The target is a putative membrane-bound protein with a GGDEF domain, from Clostridia.

Target sequence, possibly a single domain of the protein: MLRISNIKKIIQEKSDELERVNKELEEANQKLEKLSQTDSLTGIFNRSVFDRTIRAEWDRCKRHHSPLSLIMVDIDIFKAYNDNYGHQAGDDCIRWVAQSLRACVKRSSDIVARYGGDEFAVILPHVNRDTAVQFADQIRKKVLELAIPHPFSPVSPYLTISAGVQTLIPSDELSIEKLIRTADQALYEAKKEHNEVVGI

Starting nanobody (VHH), numbered sequentially along the chain: QVQLQESGGGLVQAGGSLRLSCAASGSLSSFNILGWYRQAPGKQRELVAVITSLGTRYADSVKGRFTISRDNAKNTVYLQMDSLRPEDTAVYYCNAATTGRRLKNYWGQGTQVTVSS

This is the structural model for those sequences.
């Protein structure tokens, strides 16, 4: 029969090892969660976070009968920029625009995400249409003031963005798909002029 | 409408200095972006230096040698060019722009800078 003191020592050593392994596992999981949530080029939230957040905020704004605003942003004439300056310069440009968008966001409830290649999305819960349009125009101005040369643009010697804004009060008769589709339609209209904000 | 007039160009030997001036017919405080560009023969116009609300920025090729500044009282933008090289030879253009949706963008007519070896 083993002595009780030997059994207690083995249990303590195993308990200490489990705590150490558990802590290491928690740290690895936190790193994996961060990687799965952020865009590797820009460090802002990725498309997956956008998809989850817009759904959560839709349900929350529906319960509170409050507006949910979505801003869709696109870099103007970006294909020409890439074609003439190369992929690395295009990546730098995307990074700078993303950081400018992030710098405009003040509330923890506001989310800036990379939606696709040169496209970005901003989720503004509890924000009405006029305020969201003003916010989008602030972003547009801030990107212009980066003064990134874009000699291939027909509208500006500097890189610009266009933005489409839609605001809905979520209800059973409306959908997240409608919010996104109509914000995209507004962005399409803005891109006809470039350096423009359109709200629907 | 605002007019921009550059001056101060000329011929200078390598290692020399020049100061370019850009006089504006209106208030400089009306503009969000003030800059200098240059264009060498057969090349595209390129940014040299710019002032925005974010501060000043310079092309890598001129960093440490050129200094952009402004004097709002005189409605003038300056480019101090030190340690000039033959590759700095170009026509230098002043630029002033707003950030409105209908962006207003003005260029001067340019001033020639020639750096001889």
């Amino acid at each position: 029969m083993l002595r009780i003191s030997n059994i207690k020592k083995i249990i303590q050593e195993k308990s200490d090892e489990l705590e150490r392994v558990n802590k290491e596992l928690e740290e690895a999981n936190q790193k994996l969660e961060k990687l799965s949530q952020t865009d590797s080029l820009t460090g802002i939230f990725n498309r997956s976070v956008f998809d989850r957040t817009i759904r959560a905020e839709w349900d929350r704004c529906k319960r509170h009968h409050s507006p949910l605003s979505l801003i869709m942003v696109d870099i103007d004439i970006f294909k020409a920029y890439n074609d003439n300056y190369g992929h690395q310069a295009g990546d730098d440009c995307i990074r700078w625009v993303a950081q400018s968008l992030r710098a405009c966001v003040k509330r923890s409830s506001d989310i800036v995400a990379r939606y696709g290649g040169d496209e970005f999305a901003v989720i503004l819960p509890h924000v009405n249409r006029d305020t969201a349009v003003q916010f989008a125009d602030q972003i547009r101005k801030k990107v212009l003031e980066l003064a990134i040369p874009h000699p291939f643009s027909p509208v500006s010697p500097y890189l610009t963005i266009s933005a489409g804004v839609q605001t809905l009060i979520p209800s059973d008769e409306l959908s997240i798909e409608k919010l996104i589709r109509t914000a995209d339609q507004a962005l399409y209209e803005a891109k006809k002029e470039h350096n423009e904000v359109v709200g629907i | 409408q605002v007019q921009l007039q550059e001056s101060g160009g000329g011929l200078v030997q390598a290692g020399g200095s020049l100061r370019l001036s850009c006089a504006a017919s209106g208030s400089l405080s009306s503009f969000n972006i003030l800059g200098w560009y240059r264009q060498a023969p057969g090349k595209q116009r390129e940014l040299v230096a710019v002032i925005t609300s974010l501060g000043t920025r310079y092309a890598d090729s001129v960093k440490g040698r050129f200094t952009i500044s402004r004097d709002n009282a005189k409605n003038t933008v300056y480019l101090q060019m030190d340690s000039l090289r033959p590759e700095d030879t170009a026509v230098y253009y002043c630029n002033a722009a707003t950030t409105g949706r209908r962006l207003k963008n003005y260029w001067g007519q340019g001033t020639q800078v020639t750096v001889s070896s």

All structures and effects described here come from computational predictions of the interface, and none is measured.

The V50Y variant shows much poorer predicted binding than the starting design. Val50, in the binder's CDR2, rests against target Ala147, and with tyrosine in its place the nanobody has no reliable docking position. A large aromatic ring probably does not fit where a compact side chain meets the target so closely.

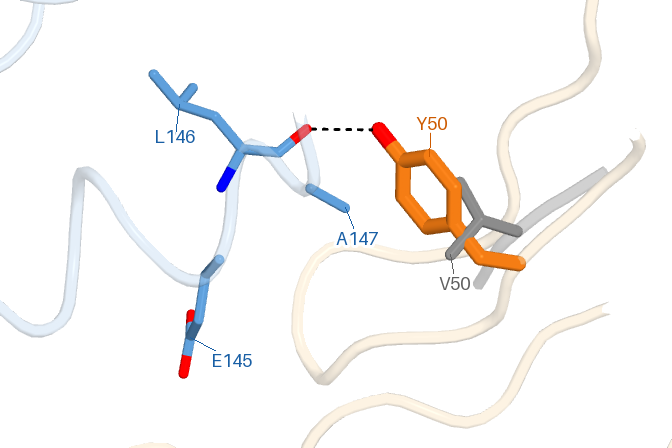
V50Y beside target Glu145, Leu146 and Ala147, with the old side chain in gray, the new one in orange and target residues in blue. Only one of the repeated predictions is pictured each time, with dashes for its possible hydrogen bonds; the text follows the consensus of the predictions, so the two can differ.

There is reason to expect that R57K makes binding to the target much weaker. Arg57 in CDR2 hydrogen-bonds to the backbone of target Leu146 and Ala147, where a helix gives way to a loop. The lysine candidate cannot be placed with confidence. Since lysine keeps the positive charge, the site seems to depend on the reach of arginine and on its flat guanidinium group, which can donate hydrogen bonds to neighboring carbonyls at once.

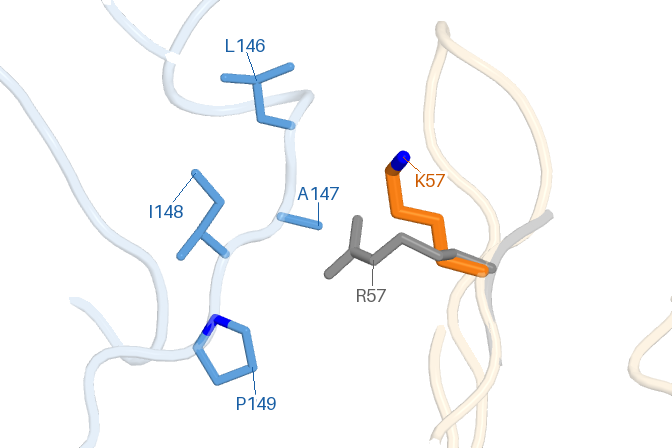
R57K, overlaid on the earlier design's pose, with target Leu146, Ala147, Ile148 and Pro149.

If S53D is made, the binder is predicted to bind the target less well. The small, neutral Ser53 of CDR2 forms a hydrogen bond with target Glu145, whereas the aspartate candidate has an uncertain binding mode. A likely cause is that a hydrogen-bond donor gives way to a carboxylate, which would repel the glutamate.

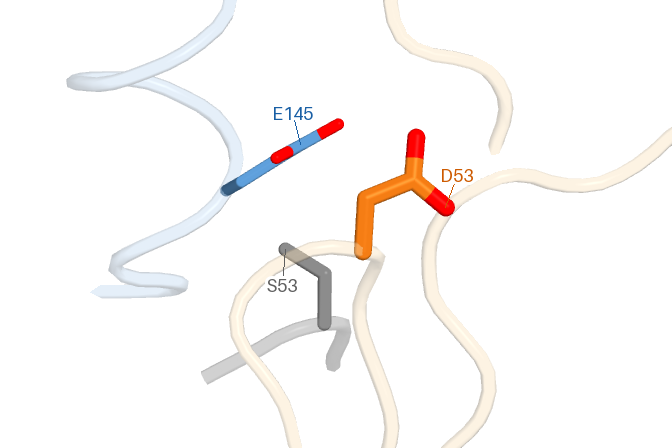
S53D beside target Glu145.

The R101G variant shows far poorer binding in the prediction. Arg101 in CDR3 forms salt bridges with target Asp137 and Glu196 and a backbone hydrogen bond to target Asn195, although it also lies near the target's positive Arg140. With glycine, no well-defined complex emerges. Removing the side chain rules out the salt bridges and may also loosen the loop. The starting design remains the running best.

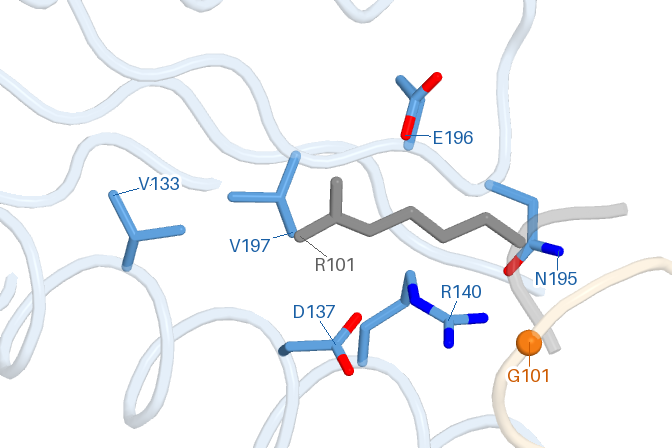
R101G, overlaid on the earlier design's pose, with target residues including Asp137, Arg140, Asn195 and Glu196.

There is reason to expect that T99D makes binding stronger. Thr99 in CDR3 makes a backbone hydrogen bond to target Arg140 and lies against Lys141, Leu144 and Glu145 of the same helix. Aspartate keeps all of these, and binder Ile33 gains a contact with target Glu145. The new negative charge is close to that glutamate, but attraction to the target's Arg140 and Lys141 may outweigh the repulsion, even though no salt bridge from Asp99 appears in this model. T99D is carried forward.

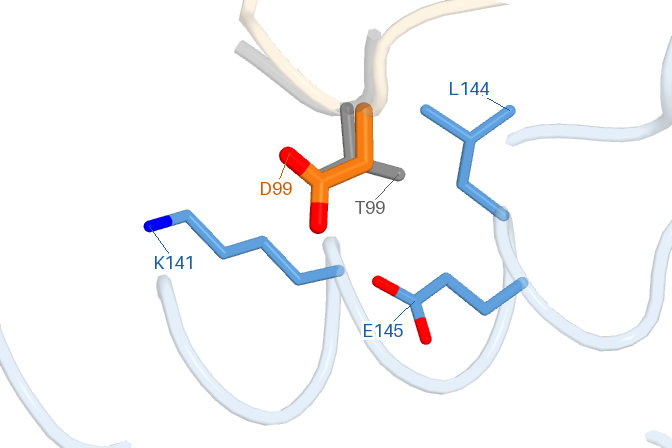
T99D with target Lys141, Leu144 and Glu145.

If N105S is added, the binder is expected to bind worse than the running best. Asn105 in CDR3 touches target Pro157, and so does the serine that replaces it. Elsewhere, binder Asp99 loses its contact with target Leu144. The shorter side chain may support the CDR3 conformation less well, but the local contacts alone do not explain the decline.

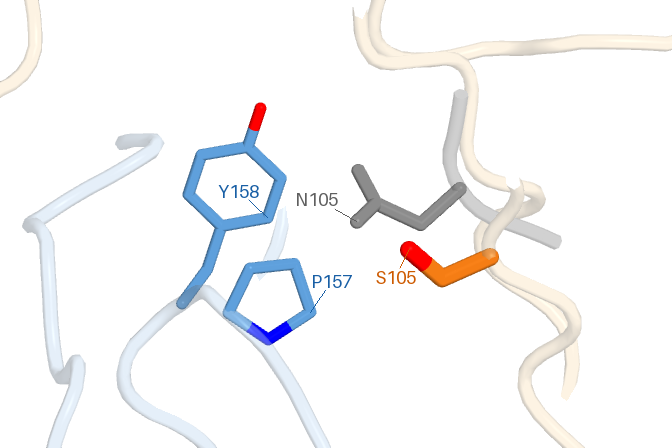
N105S with target Pro157 and Tyr158.

The T98S variant shows much poorer computed binding. Thr98 in CDR3 only grazes target Leu144, and serine makes no lasting contact with the target. The larger changes lie elsewhere: binder Ser53 loses a backbone hydrogen bond to target Glu145, binder Asp99 no longer rests on that glutamate, and binder Arg101 loses its salt bridge with target Asp137. Such widespread effects from removing a methyl group suggest that the branched threonine helps hold the loop in shape.

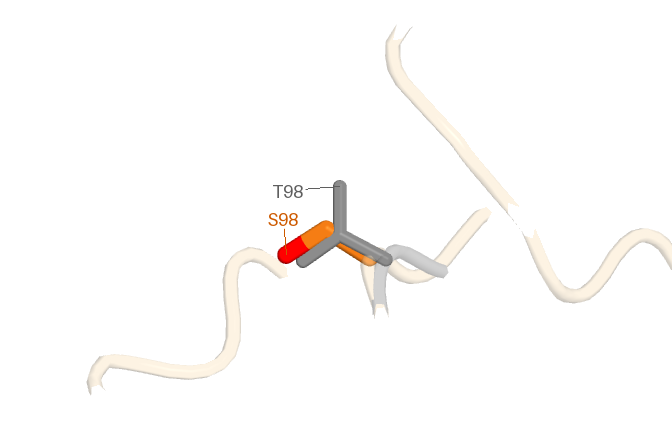
T98S, with no target residue near enough to be drawn.

There is reason to expect that D99R makes binding much weaker. Asp99 in CDR3 sits against target Lys141, Leu144 and Glu145, with its backbone bonded to target Arg140. The arginine candidate finds no dependable position on the target. Although arginine could in principle pair with the glutamate, it is probably too long for this site, and it would bring positive charge toward the helix's basic residues.

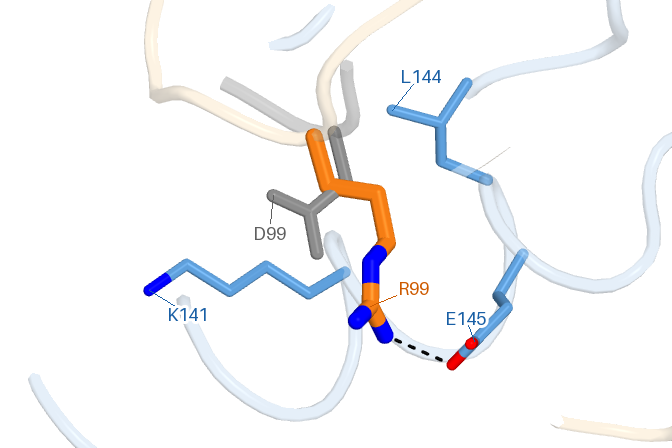
D99R with target Lys141, Leu144 and Glu145.

If R57I is made, the binder is predicted to bind far worse. An isoleucine side chain cannot supply the hydrogen bonds that binder Arg57 makes to the backbone of target Leu146 and Ala147, and the arrangement of the complex becomes uncertain. As with lysine, the inference is that this stretch of backbone needs suitably placed donors. The running best still carries T99D alone.

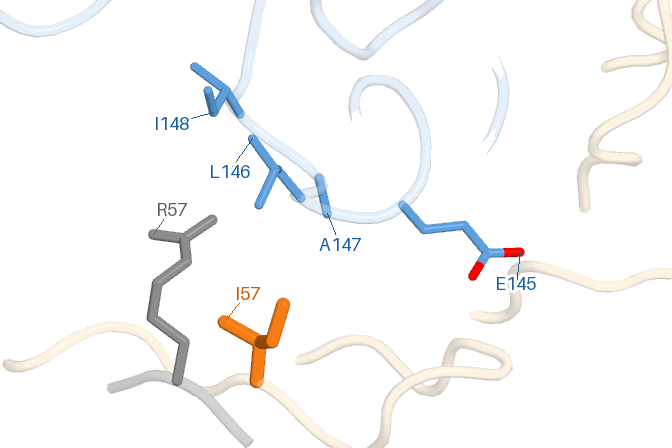
R57I with target Glu145, Leu146, Ala147 and Ile148.

The R102P variant shows better predicted binding. Neither arginine nor proline at this CDR3 position touches the target consistently, so the effect appears to be indirect. Tyr37 of the binder framework gains a hydrogen bond to target Tyr158, while target Glu145 loses its packing with binder Ile33 and Asp99 and a backbone hydrogen bond with binder Ser53. Proline restricts the backbone and may favor a loop shape that seats the nanobody better, although the contacts do not establish this. R102P joins T99D in the running best.

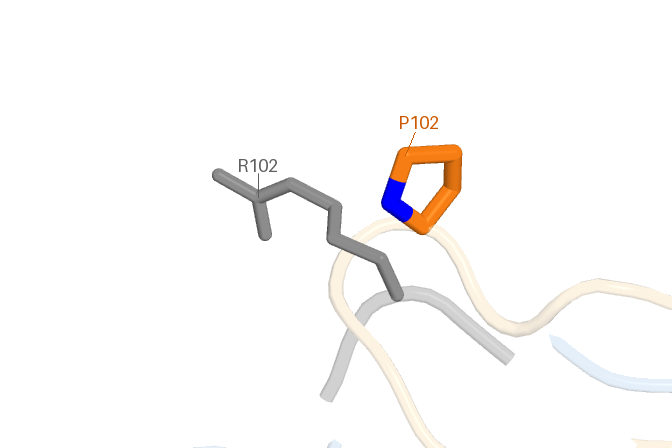
R102P, with no target residue near enough to be drawn.

There is reason to expect that R101Y makes binding much weaker. In the current running best, binder Arg101 both lies against target Glu196 and forms a salt bridge with it. Tyrosine preserves the packing but cannot form the ion pair. Together with the glycine result, this suggests that positive charge is what matters here, and that filling the space is not enough.

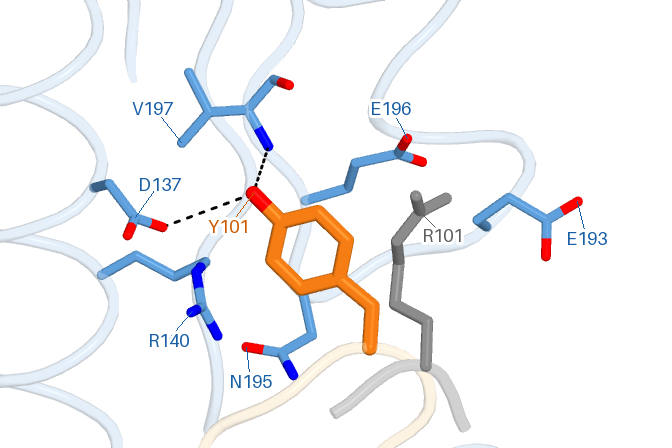
R101Y with target residues including Asp137, Arg140, Glu196 and Val197.

If D99Y is made, the binder is expected to bind far less well. In the model that includes R102P, binder Asp99 forms a salt bridge with target Arg140, touches target Leu144 and hydrogen-bonds to target Asn195. The tyrosine candidate yields no trustworthy complex. Tyrosine removes the charge and, like arginine, adds considerable bulk, so the position appears to suit a short side chain, preferably an acidic one.

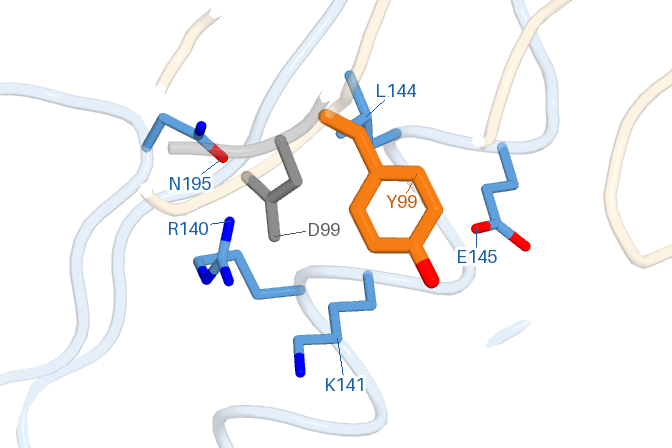
D99Y, overlaid on the earlier design's pose, with target Arg140, Lys141, Leu144, Glu145 and Asn195.

The R57I variant, now built on T99D/R102P, shows much poorer modelled binding. This time the contacts can be read: binder Ile57 rests against target Leu146, but the hydrogen bonds from arginine to the backbone of target Leu146 and Ala147 are gone. A hydrophobic contact with the leucine seems to be a poor exchange for them.

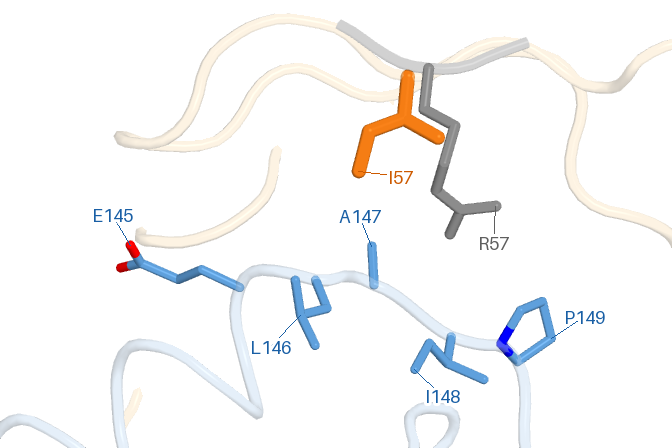
R57I with target Glu145, Leu146, Ala147, Ile148 and Pro149.

There is reason to expect that I33W weakens binding greatly. Ile33 in CDR1 nestles among target Leu144, Ala147 and Tyr158, a largely nonpolar patch. With tryptophan, the prediction does not settle on a bound arrangement. Both residues are hydrophobic, so the likelier problem is shape, with the broad indole ring crowding a space that accommodates isoleucine.

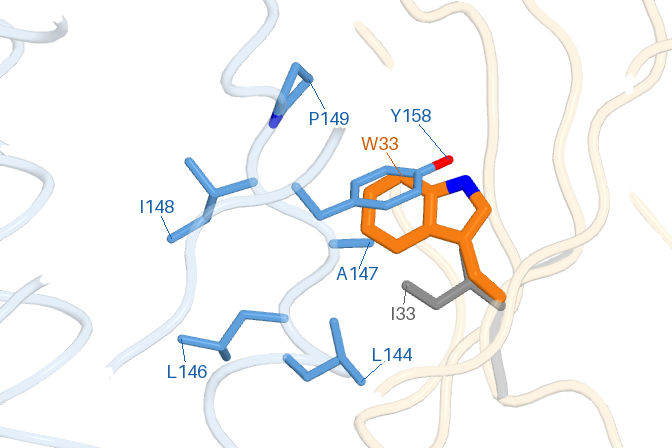
I33W, overlaid on the earlier design's pose, with target residues including Leu144, Ala147 and Tyr158.

If R57V is made, the binder is predicted to bind much worse. Valine gives up the hydrogen bonds from binder Arg57 to the backbone of target Leu146 and Ala147 and makes no persistent contact of its own. Binder Gly100 gains a backbone hydrogen bond to target Arg140, which evidently does not compensate. Lysine, isoleucine and valine all fall well short, pointing to a specific need for the guanidinium group.

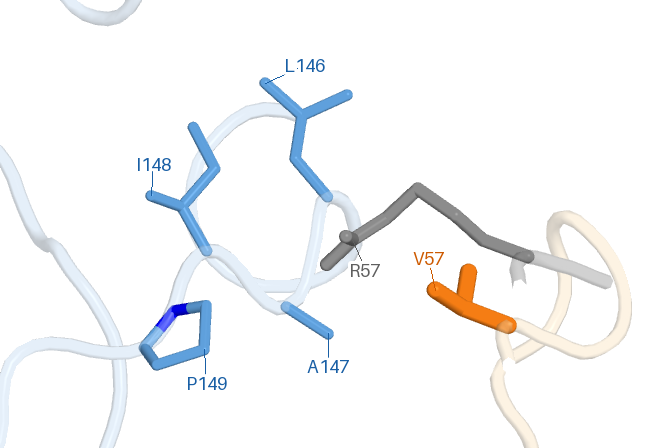
R57V with target Leu146, Ala147, Ile148 and Pro149.

The L103Q variant shows better computed binding than the running best. Leu103 in CDR3 lies against target Leu144. Glutamine maintains that contact and adds a hydrogen bond to Ser156 in a target loop. The position appears to straddle nonpolar and polar surface, where the methylene groups of glutamine can meet the leucine while its amide reaches a polar partner. L103Q is kept alongside T99D/R102P.

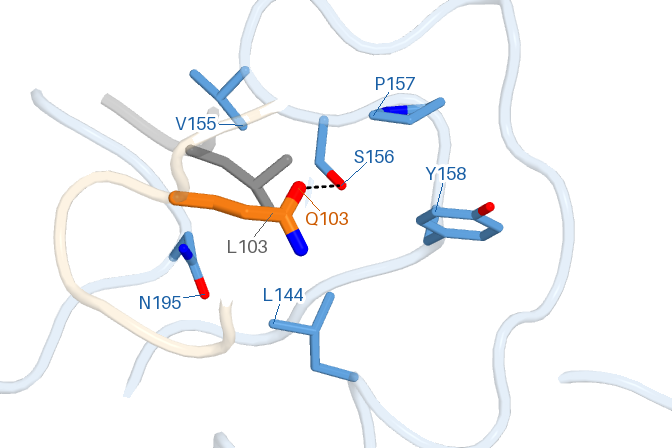
L103Q with target residues including Leu144, Ser156, Pro157 and Tyr158.

There is reason to expect that N95D makes binding weaker. Asn95, at the base of CDR3, both hydrogen-bonds to target Tyr158 and packs against it. Aspartate retains the hydrogen bond but loses the packing. In addition, binder Asn32 loses contact with target Glu145, and binder Gly100 loses its backbone hydrogen bond to target Asn195. Since the two side chains are nearly the same size, the cost may come from placing a charge in a partly enclosed site. The mutation is not kept.

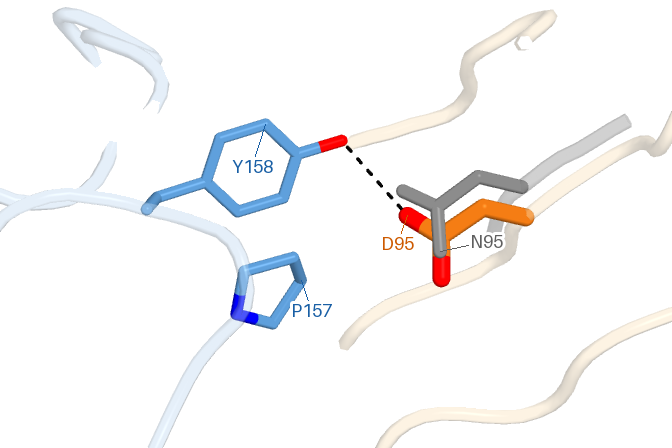
N95D with target Pro157 and Tyr158.

The best design overall is T99D/R102P/L103Q. It is predicted to bind far better than the starting nanobody, and its interface is modelled with confidence.

Final sequence: QVQLQESGGGLVQAGGSLRLSCAASGSLSSFNILGWYRQAPGKQRELVAVITSLGTRYADSVKGRFTISRDNAKNTVYLQMDSLRPEDTAVYYCNAATDGRPQKNYWGQGTQVTVSS

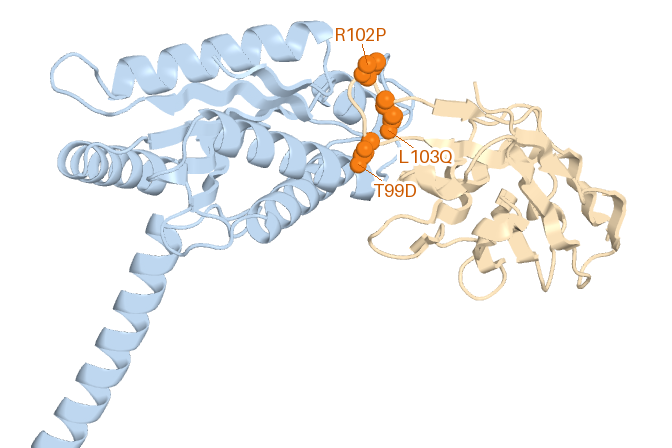
The final complex, with the target in pale blue, the binder in pale orange and the side chains of T99D/R102P/L103Q as orange spheres.

The predictions favor a binder that covers the target helix from Asp137 to Leu146 and the adjoining loop through Tyr158, with an arginine anchor in each of CDR2 and CDR3. Binder position 57 needs arginine to hydrogen-bond to the backbone of target Leu146 and Ala147, and position 101 favors arginine facing target Asp137 and Glu196. Between them, compact hydrophobic side chains suit binder positions 33 and 50, against target Leu144, Ala147 and Tyr158. Neutral hydrogen-bonding residues suit position 53, beside target Glu145, and position 95, which engages target Tyr158 together with binder Tyr37.

Elsewhere in CDR3, the models prefer a short, acidic aspartate at 99 near target Arg140 and Lys141, and a glutamine at 103 that touches target Leu144 while bonding to Ser156. They also favor Thr98, Pro102 and Asn105 in the binder, probably for their influence on loop shape, so a residue with little direct contact is not necessarily free to change. The changes they disfavor are bulky side chains at binder positions 33, 50 and 99, negative charge at 53 and 95, trimming 98 or 105 to serine, and replacing either anchoring arginine.